# Nanobody recognition of an ACT domain-containing protein

The target is an ACT domain-containing protein from Alphaproteobacteria.

Target sequence: MPDAPAGPKQDAERCVRAIFFVTAPADPSLVPRLVEPFAKLGLTPSRLHISREDGDGAEVSADLRIQDIPANTAHLLEKALRRIVGVRSVIALVE

Starting nanobody, numbered sequentially along the chain: QVQLQESGGGSVQAGGSLKLSCAASGRTSSLEQMGWFRQAPGQDREFVATIIRSGGTAYADSVKGRFTISRDNAKNTGYLQMNSLKPEDTAVYYCAASFKVNNFLERGYDYWGQGTQVTVSS

Backbone model:
């Protein structure tokens, strides 16, 4: 990310690290849909870890991480993940 | 190694506020992440909020806008300000901590407090 020039756009130009935790019912099509928002933005997650949870295996959790992206891009990713059909929750930590 | 002690729990009417504290003691110099979880009777423990040393925060959707997590790194103490409390917020609240930034599952935290009861009545 380039250094920000002097001016009012500081948050949009700051690069961040983001962690997204997603829960959803188990669905064979979920994994491609979780990565699609990253691909559309030309990004590769630095971590993608998916687990079937204990019990009957009806739920999955996903830990998706990425760094060195603009803060606005992290926001777009969070909103895109929340819009995926079947996603129950998205918890995002941006630093 | 690290012990966590919650305080500030109690009973309040719906719409009220409480501030929970989590005091860390022991080898606390490297605590990176602190978080709050809660468990109502008959339910699984659920994530509430987390904060990392740099100040980044995340919240469960059910509490976003009503709860605020903060920390005082000099005192090794975390706080959870809970406003606009509802009966469904009634639970035992647990403080948790880790030396590294982890995901938001309870198994990502290394240290846990004993819990403090929060009861919100109609």
């Amino acid at each position: 990310m380039p250094d920000a020039p002097a001016g009012p756009k500081q948050d949009a130009e700051r690069c961040v690290r983001a962690i997204f935790f997603v829960t959803a019912p188990a669905d064979p099509s979920l994994v491609p849909r979780l990565v699609e928002p990253f691909a559309k933005l030309g990004l590769t997650p630095s971590r993608l870890h998916i687990s079937r949870e204990d019990g009957d295996g009806a739920e999955v959790s996903a830990d998706l991480r990425i760094q060195d992206i603009p803060a606005n891009t992290a926001h777009l990713l969070e909103k895109a993940l929340r819009r995926i059909v079947g996603v129950r929750s998205v918890i995002a930590l941006v630093e | 190694q690290v012990q966590l002690q919650e305080s500030g729990g109690g009973s309040v009417q719906a719409g009220g506020s409480l501030k929970l504290s989590c005091a860390a003691s022991g080898r606390t110099s490297s605590l990176e992440q602190m978080g709050w979880f809660r468990q109502a009777p008959g339910q699984d423990r659920e994530f509430v909020a987390t904060i990392i040393r740099s100040g980044g925060t995340a919240y469960a959707d059910s509490v976003k806008g009503r709860f605020t997590i903060s920390r005082d790194n000099a005192k090794n103490t975390g706080y959870l300000q809970m406003n606009s409390l509802k009966p469904e917020d009634t639970a035992v609240y647990y403080c948790a901590a880790s030396f590294k930034v982890n995901n938001f599952l309870e198994r990502g935290y290394d240290y846990w407090g004993q819990g403090t009861q929060v009861t919100v009545s109609s």

All structures and effects described here come from computation, and none has been measured by experiment.

## Step 1. Ser29Phe

Ser29 lies in the binder's CDR1. Its contacts cannot be assigned, because the starting design has no reliable placement on the target.

In simulations of the complex, the Ser29Phe variant is predicted to bind far more favorably than the starting design. Phe29 makes no lasting contact with the target, so the benefit is probably indirect, perhaps from an aromatic ring that steadies the loop. The variant becomes the parent, the best design so far and the basis for further substitution.

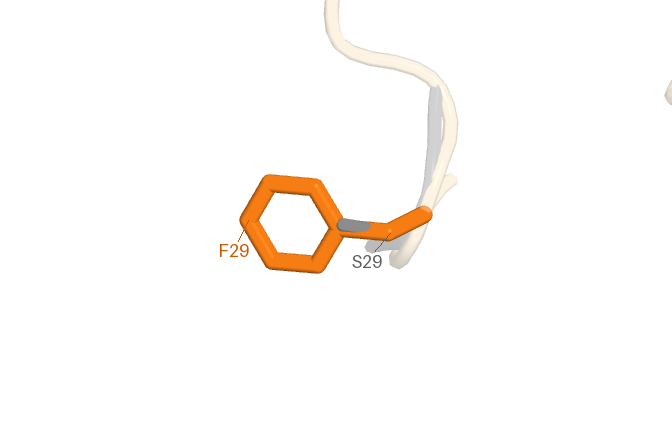
Ser29Phe, with the old binder laid onto the new pose and no target residue near enough to draw; close-ups show the old side chain in gray, the new in orange and target residues in blue. Only one of the repeated predictions is pictured each time, with dashes for its possible hydrogen bonds; the text follows the consensus of the predictions, so the two can differ.

## Step 2. Gln33Leu

The binder's Gln33, also in CDR1, has no persistent partner on the target.

After Gln33Leu, the predicted affinity is higher. Leu33 has no partner either, but the binder's Ile52 now rests against target Glu95. A branched hydrophobic side chain may help to position the neighboring CDR2. The substitution is kept, and the parent now carries Ser29Phe/Gln33Leu.

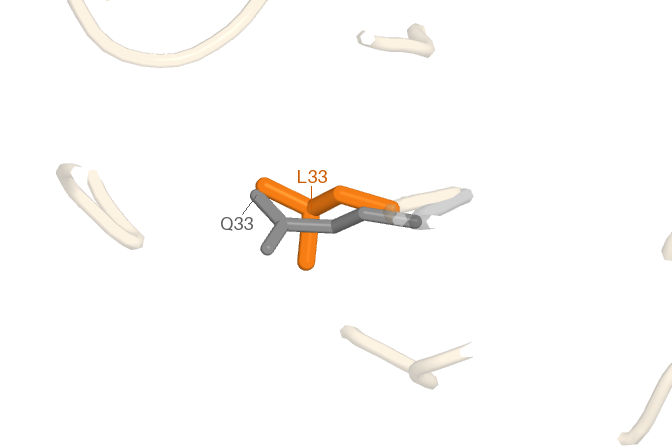
Gln33Leu, with no target residue close enough to appear.

## Step 3. Ala58Tyr

Ala58, in the binder's CDR2, sets its methyl group against Leu93 on a target strand.

With Ala58Tyr, the parent is predicted to remain much the better binder. The variant cannot be placed reliably on the target. A phenol ring probably needs more room than this close approach allows.

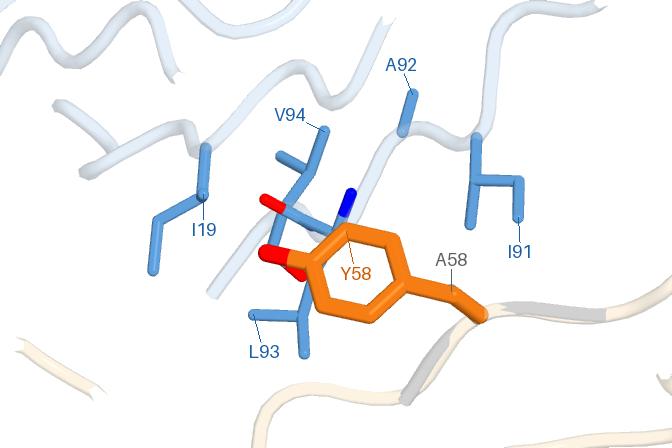
Ala58Tyr overlaid on the parent's pose, with target Ile19, Ile91, Ala92, Leu93 and Val94.

## Step 4. Ala58Val

The same binder alanine, in contact with target Leu93, is replaced by valine.

The binder carrying Ala58Val greatly underperforms the parent in modelled binding and has no well-defined pose. Valine is chemically a good partner for leucine, so the likely difficulty is shape: even a small branched side chain seems too bulky here.

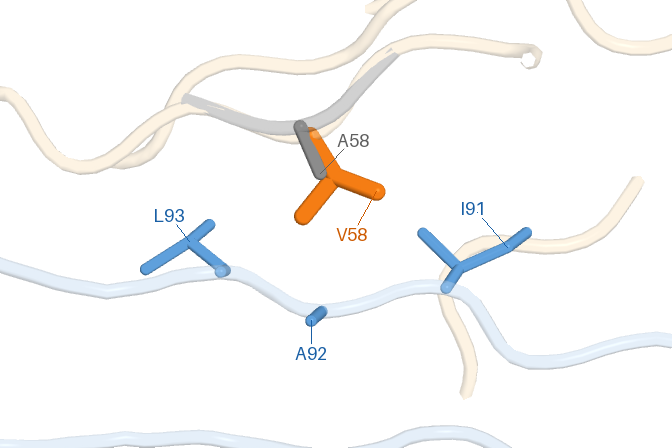
Ala58Val overlaid on the parent's pose, beside target Ile91, Ala92 and Leu93.

## Step 5. Arg107Ser

Arg107, in the binder's CDR3, lies against Glu53 in a target loop and forms a salt bridge with it.

It would seem that Arg107Ser leaves the predicted affinity much lower. Ser107 holds no contact with the target, and the binder's Leu105 also parts from target Ile91. Serine has neither the reach nor the charge to pair with the glutamate, and losing this tether may loosen the rest of CDR3.

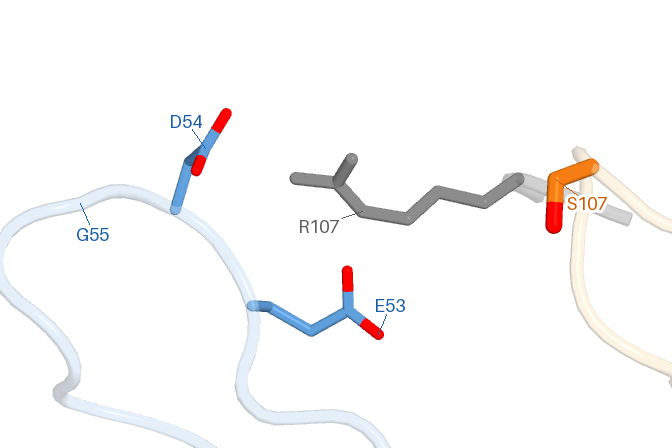
Arg107Ser, with target Glu53, Asp54 and Gly55.

## Step 6. Val101Ile

Val101, in the binder's CDR3, forms a hydrogen bond to target Arg65 through its backbone.

In simulations, the Val101Ile variant is predicted to bind about as favorably as the parent. Ile101 keeps the hydrogen bond and adds side-chain contact with target Ile19 and Arg65, while the binder's Ile52 loses touch with target Glu95. The gain and the loss may cancel. The parent retains valine.

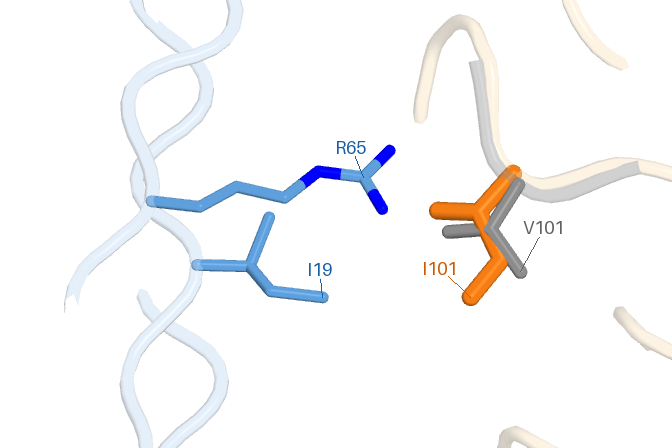
Val101Ile, with target Ile19 and Arg65.

## Step 7. Phe104Ser

The binder's Phe104, in CDR3, covers a hydrophobic patch formed by Ile19, Phe21, Ile91 and Leu93 on the target's strands.

After Phe104Ser, the computed affinity is far lower, and no dependable pose emerges. A small polar side chain cannot shield this patch from water, which suggests that the ring serves as a principal anchor.

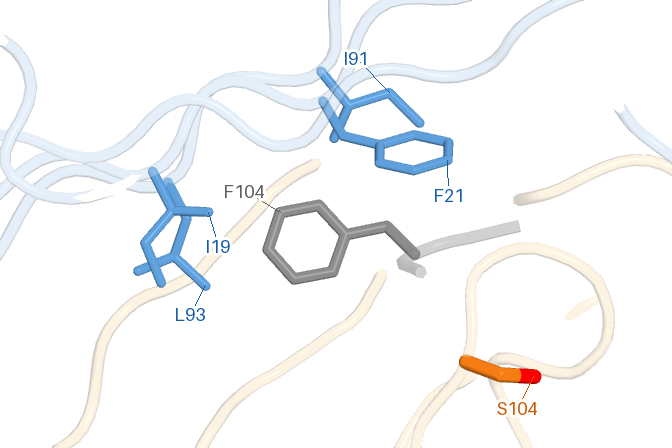
Phe104Ser overlaid on the parent's pose, with target Ile19, Phe21, Ile91 and Leu93.

## Step 8. Val101Phe

The binder's Val101, whose backbone bonds to target Arg65, is exchanged for an aromatic residue.

If Val101Phe is made, the parent is expected to be the better binder by a wide margin. Phe101 touches target Ile19, but the backbone bond to Arg65 passes to the binder's Asn102. Further along CDR3, Leu105 separates from target Ile91 and Arg107 no longer lies against target Glu53. The ring appears to displace a loop that accommodates the smaller, β-branched valine and isoleucine.

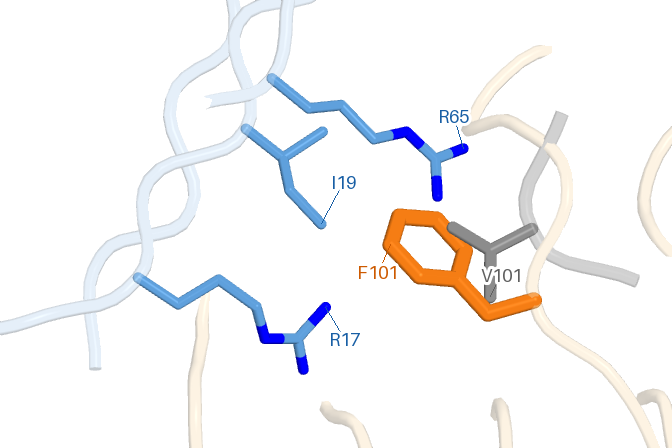
Val101Phe, with target Arg17, Ile19 and Arg65.

## Step 9. Phe104Val

Valine replaces the binder's Phe104, the ring that spans target Ile19, Phe21, Ile91 and Leu93.

The Phe104Val binder falls far short of the parent in predicted binding, and its placement is uncertain. Hydrophobic character alone does not seem to suffice: valine, like serine, is probably too short to cover the patch.

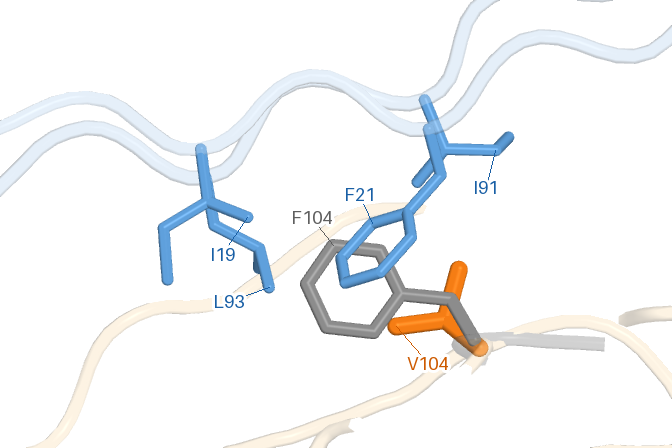
Phe104Val, with target Ile19, Phe21, Ile91 and Leu93.

## Step 10. Ala58His

Histidine is introduced at the binder's Ala58, which adjoins target Leu93.

Ala58His appears to leave the computed affinity much lower, again without a reliable pose. Tyrosine, valine and histidine differ widely in polarity, but all are larger than alanine, so crowding is the simplest common explanation.

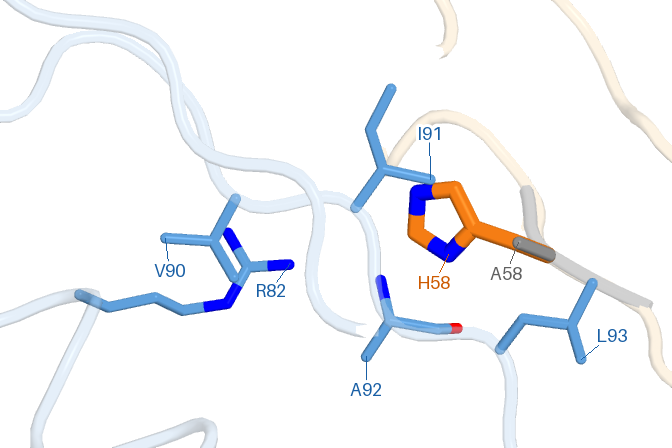
Ala58His overlaid on the parent's pose, with target Arg82, Val90, Ile91, Ala92 and Leu93.

## Step 11. Leu33Met

The binder's Leu33, in CDR1, makes no sustained contact with the target.

In simulations, the Leu33Met variant is predicted to bind less favorably than the parent. Met33 also stays clear of the target, so contacts do not explain the difference. Since leucine is favored over both glutamine and methionine, its branched shape may support the binder's loops better than a flexible, unbranched chain.

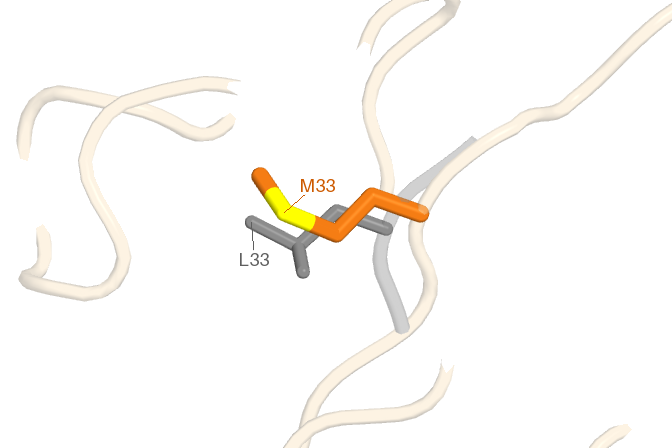
Leu33Met, with no target residue within drawing distance.

## Step 12. Asn103Trp

Asn103, in the binder's CDR3, rests against the ring of target Phe21.

After Asn103Trp, the predicted affinity is much lower. Trp103 finds no stable partner, and the binder shifts on the target. Its Ser54, Ala58 and Val101 gain contacts with target Glu95, Ile91 and Phe21, respectively. However, its Gly56 loses a backbone hydrogen bond to Glu95, and its Phe104 leaves Ile19 and Leu93. The indole probably cannot fit where asparagine sits, and the new contacts seem poor compensation for a partly dislodged anchor.

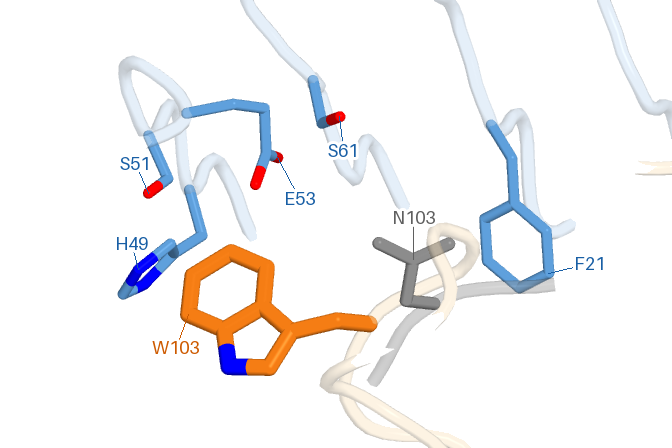
Asn103Trp, with target Phe21, His49, Ser51, Glu53 and Ser61.

## Step 13. Gly56Ala

Gly56, in the binder's CDR2, forms a backbone hydrogen bond with target Glu95.

With Gly56Ala, the parent is predicted to stay the better binder. Ala56 touches target Leu93 and Glu95, but the hydrogen bond is gone, as is the packing of the binder's Ile52 against Glu95 and of its Arg107 against target Glu53. Glycine may permit a backbone conformation or a closeness of approach that even a methyl group disturbs.

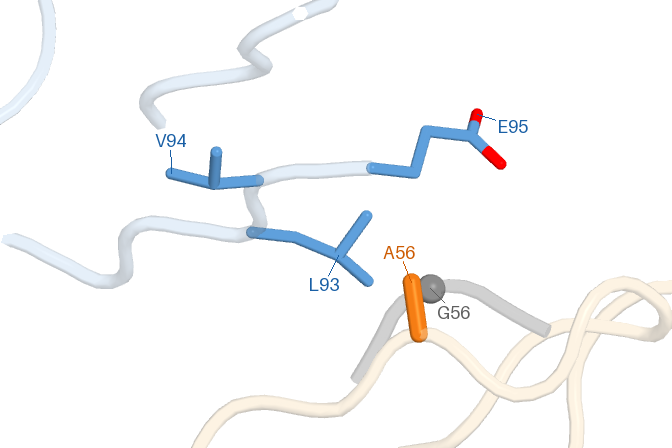
Gly56Ala, with target Leu93, Val94 and Glu95.

## Step 14. Gly55Tyr

The binder's Gly55, also in CDR2, only grazes target Glu95.

The binder carrying Gly55Tyr greatly underperforms the parent in the models and settles into no clear pose. The slight original contact does not account for so large an effect. The turn may need glycine's flexibility, or there may be no space for the ring.

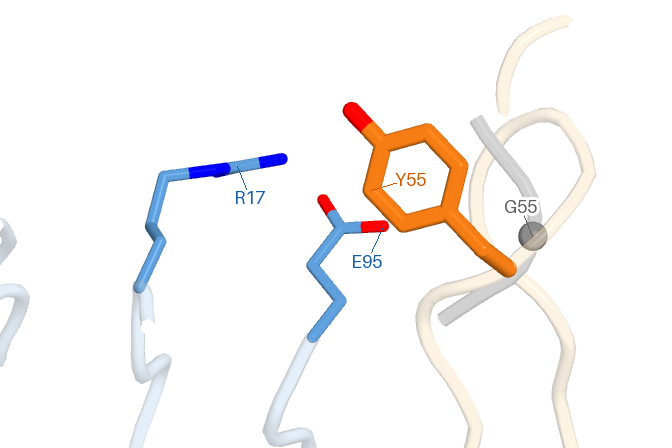
Gly55Tyr overlaid on the parent's pose, with target Arg17 and Glu95.

## Step 15. Asn102Gly

Asn102, in the binder's CDR3, makes only glancing contact with target Phe21, Arg47, Asp63 and Arg65.

Asn102Gly seems to leave the predicted affinity far lower. Gly102 still brushes Phe21, Asp63 and Arg65, so the contacts reveal little about the cause. One possibility is that glycine makes the loop too mobile to present the binder's Phe104 well.

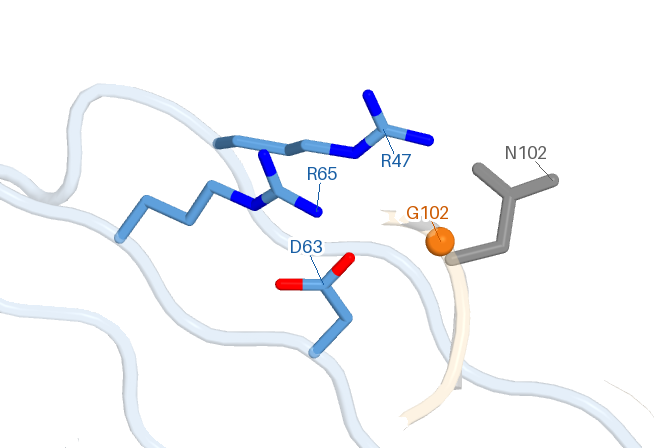
Asn102Gly, with target Arg47, Asp63 and Arg65.

## Step 16. Gly56Ser

Serine replaces the binder's Gly56, whose backbone bonds to target Glu95.

In simulations, the Gly56Ser variant is predicted to bind far less favorably than the parent. Ser56 meets target Leu93 and forms a hydrogen bond to the backbone of target Val94, but the bond to Glu95 is lost. In the binder's CDR3, Leu105 and Arg107 no longer lie against target Ile91 and Glu53, respectively. As with alanine, a side chain here seems to gain local contacts at the expense of the wider fit.

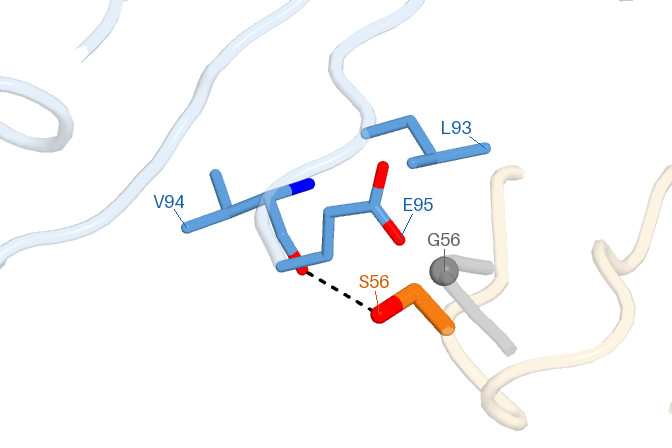
Gly56Ser, with target Leu93, Val94 and Glu95.

## Step 17. Val101Glu

A negative charge is placed at the binder's Val101, the backbone partner of target Arg65.

After Val101Glu, the modelled affinity is much lower. Glu101 preserves the backbone bond and forms salt bridges with target Arg17 and Arg65, but it also comes close to the like-charged target Glu95. That repulsion, together with the cost of stripping water from a carboxylate, may outweigh the salt bridges. Glutamate also lacks the β-branching shared by valine and isoleucine.

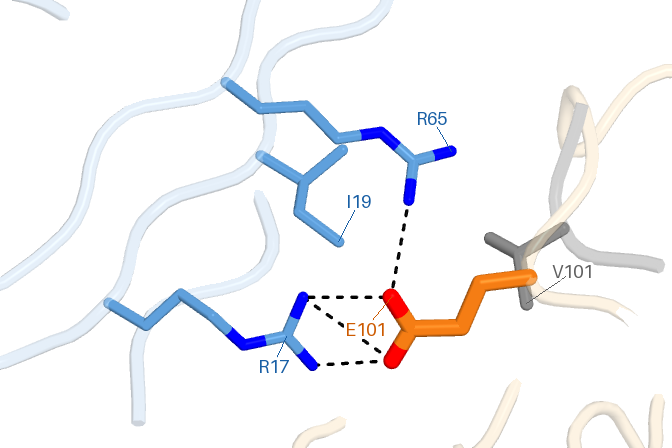
Val101Glu, with target Arg17, Ile19 and Arg65.

## Step 18. Phe104Leu

Leucine replaces the binder's Phe104 over target Ile19, Phe21, Ile91 and Leu93.

If Phe104Leu is made, the parent is expected to remain the better binder, though by less than with serine or valine. Leu104 keeps contact with Phe21 and Ile91 but no longer reaches Ile19 or Leu93. The series suggests that predicted binding follows how fully this side chain covers the patch.

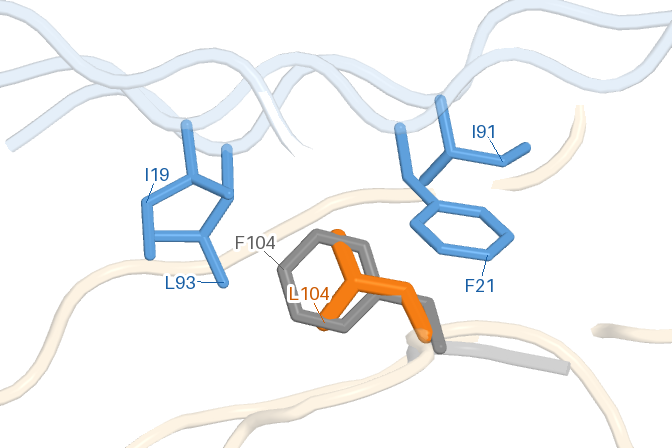
Phe104Leu, with target Ile19, Phe21, Ile91 and Leu93.

## The resulting design and what the target favors

The best design overall is Ser29Phe/Gln33Leu. It is predicted to bind far better than the starting nanobody, although confidence in its modelled interface is only moderate.

Final sequence: QVQLQESGGGSVQAGGSLKLSCAASGRTFSLELMGWFRQAPGQDREFVATIIRSGGTAYADSVKGRFTISRDNAKNTGYLQMNSLKPEDTAVYYCAASFKVNNFLERGYDYWGQGTQVTVSS

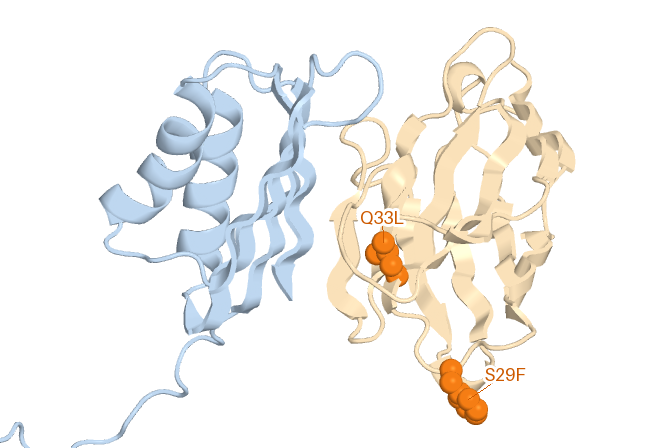
The whole final complex, with the target in pale blue, the binder in pale orange and the side chains that differ from the start as orange spheres.

The predictions favor a binder that covers the target's hydrophobic strand surface at Ile19, Phe21, Ile91 and Leu93. Phenylalanine at binder position 104 does this best among the residues tried. Around it, the binder's Leu105 meets Phe21 and Ile91, Asn103 meets Phe21, and Ile52 and Ala58 meet Leu93. Framework Phe47 adds contact with Ile91.

Polar interactions border this patch. The models favor arginine at binder position 107 for target Glu53, and valine or isoleucine at 101, with the backbone bonded to target Arg65. The binder's Ser54 and Gly56 form hydrogen bonds with target Glu95. Framework Asp61 and Lys64 pair with the target's helical Arg82 and Glu78, respectively, although Lys64 also lies near the like-charged Arg82 and neither binder position was varied.

The predictions also favor residues that probably act by shaping the binder: Phe29 and Leu33 in CDR1, Gly55 in CDR2 and Asn102 in CDR3. They disfavor enlarging Gly55, Gly56, Ala58 or Asn103, shortening Phe104 or Arg107, and placing a ring or a negative charge at 101. On this target, an added contact appears to be worth little if it disturbs the fit of CDR2 and CDR3 against the strands.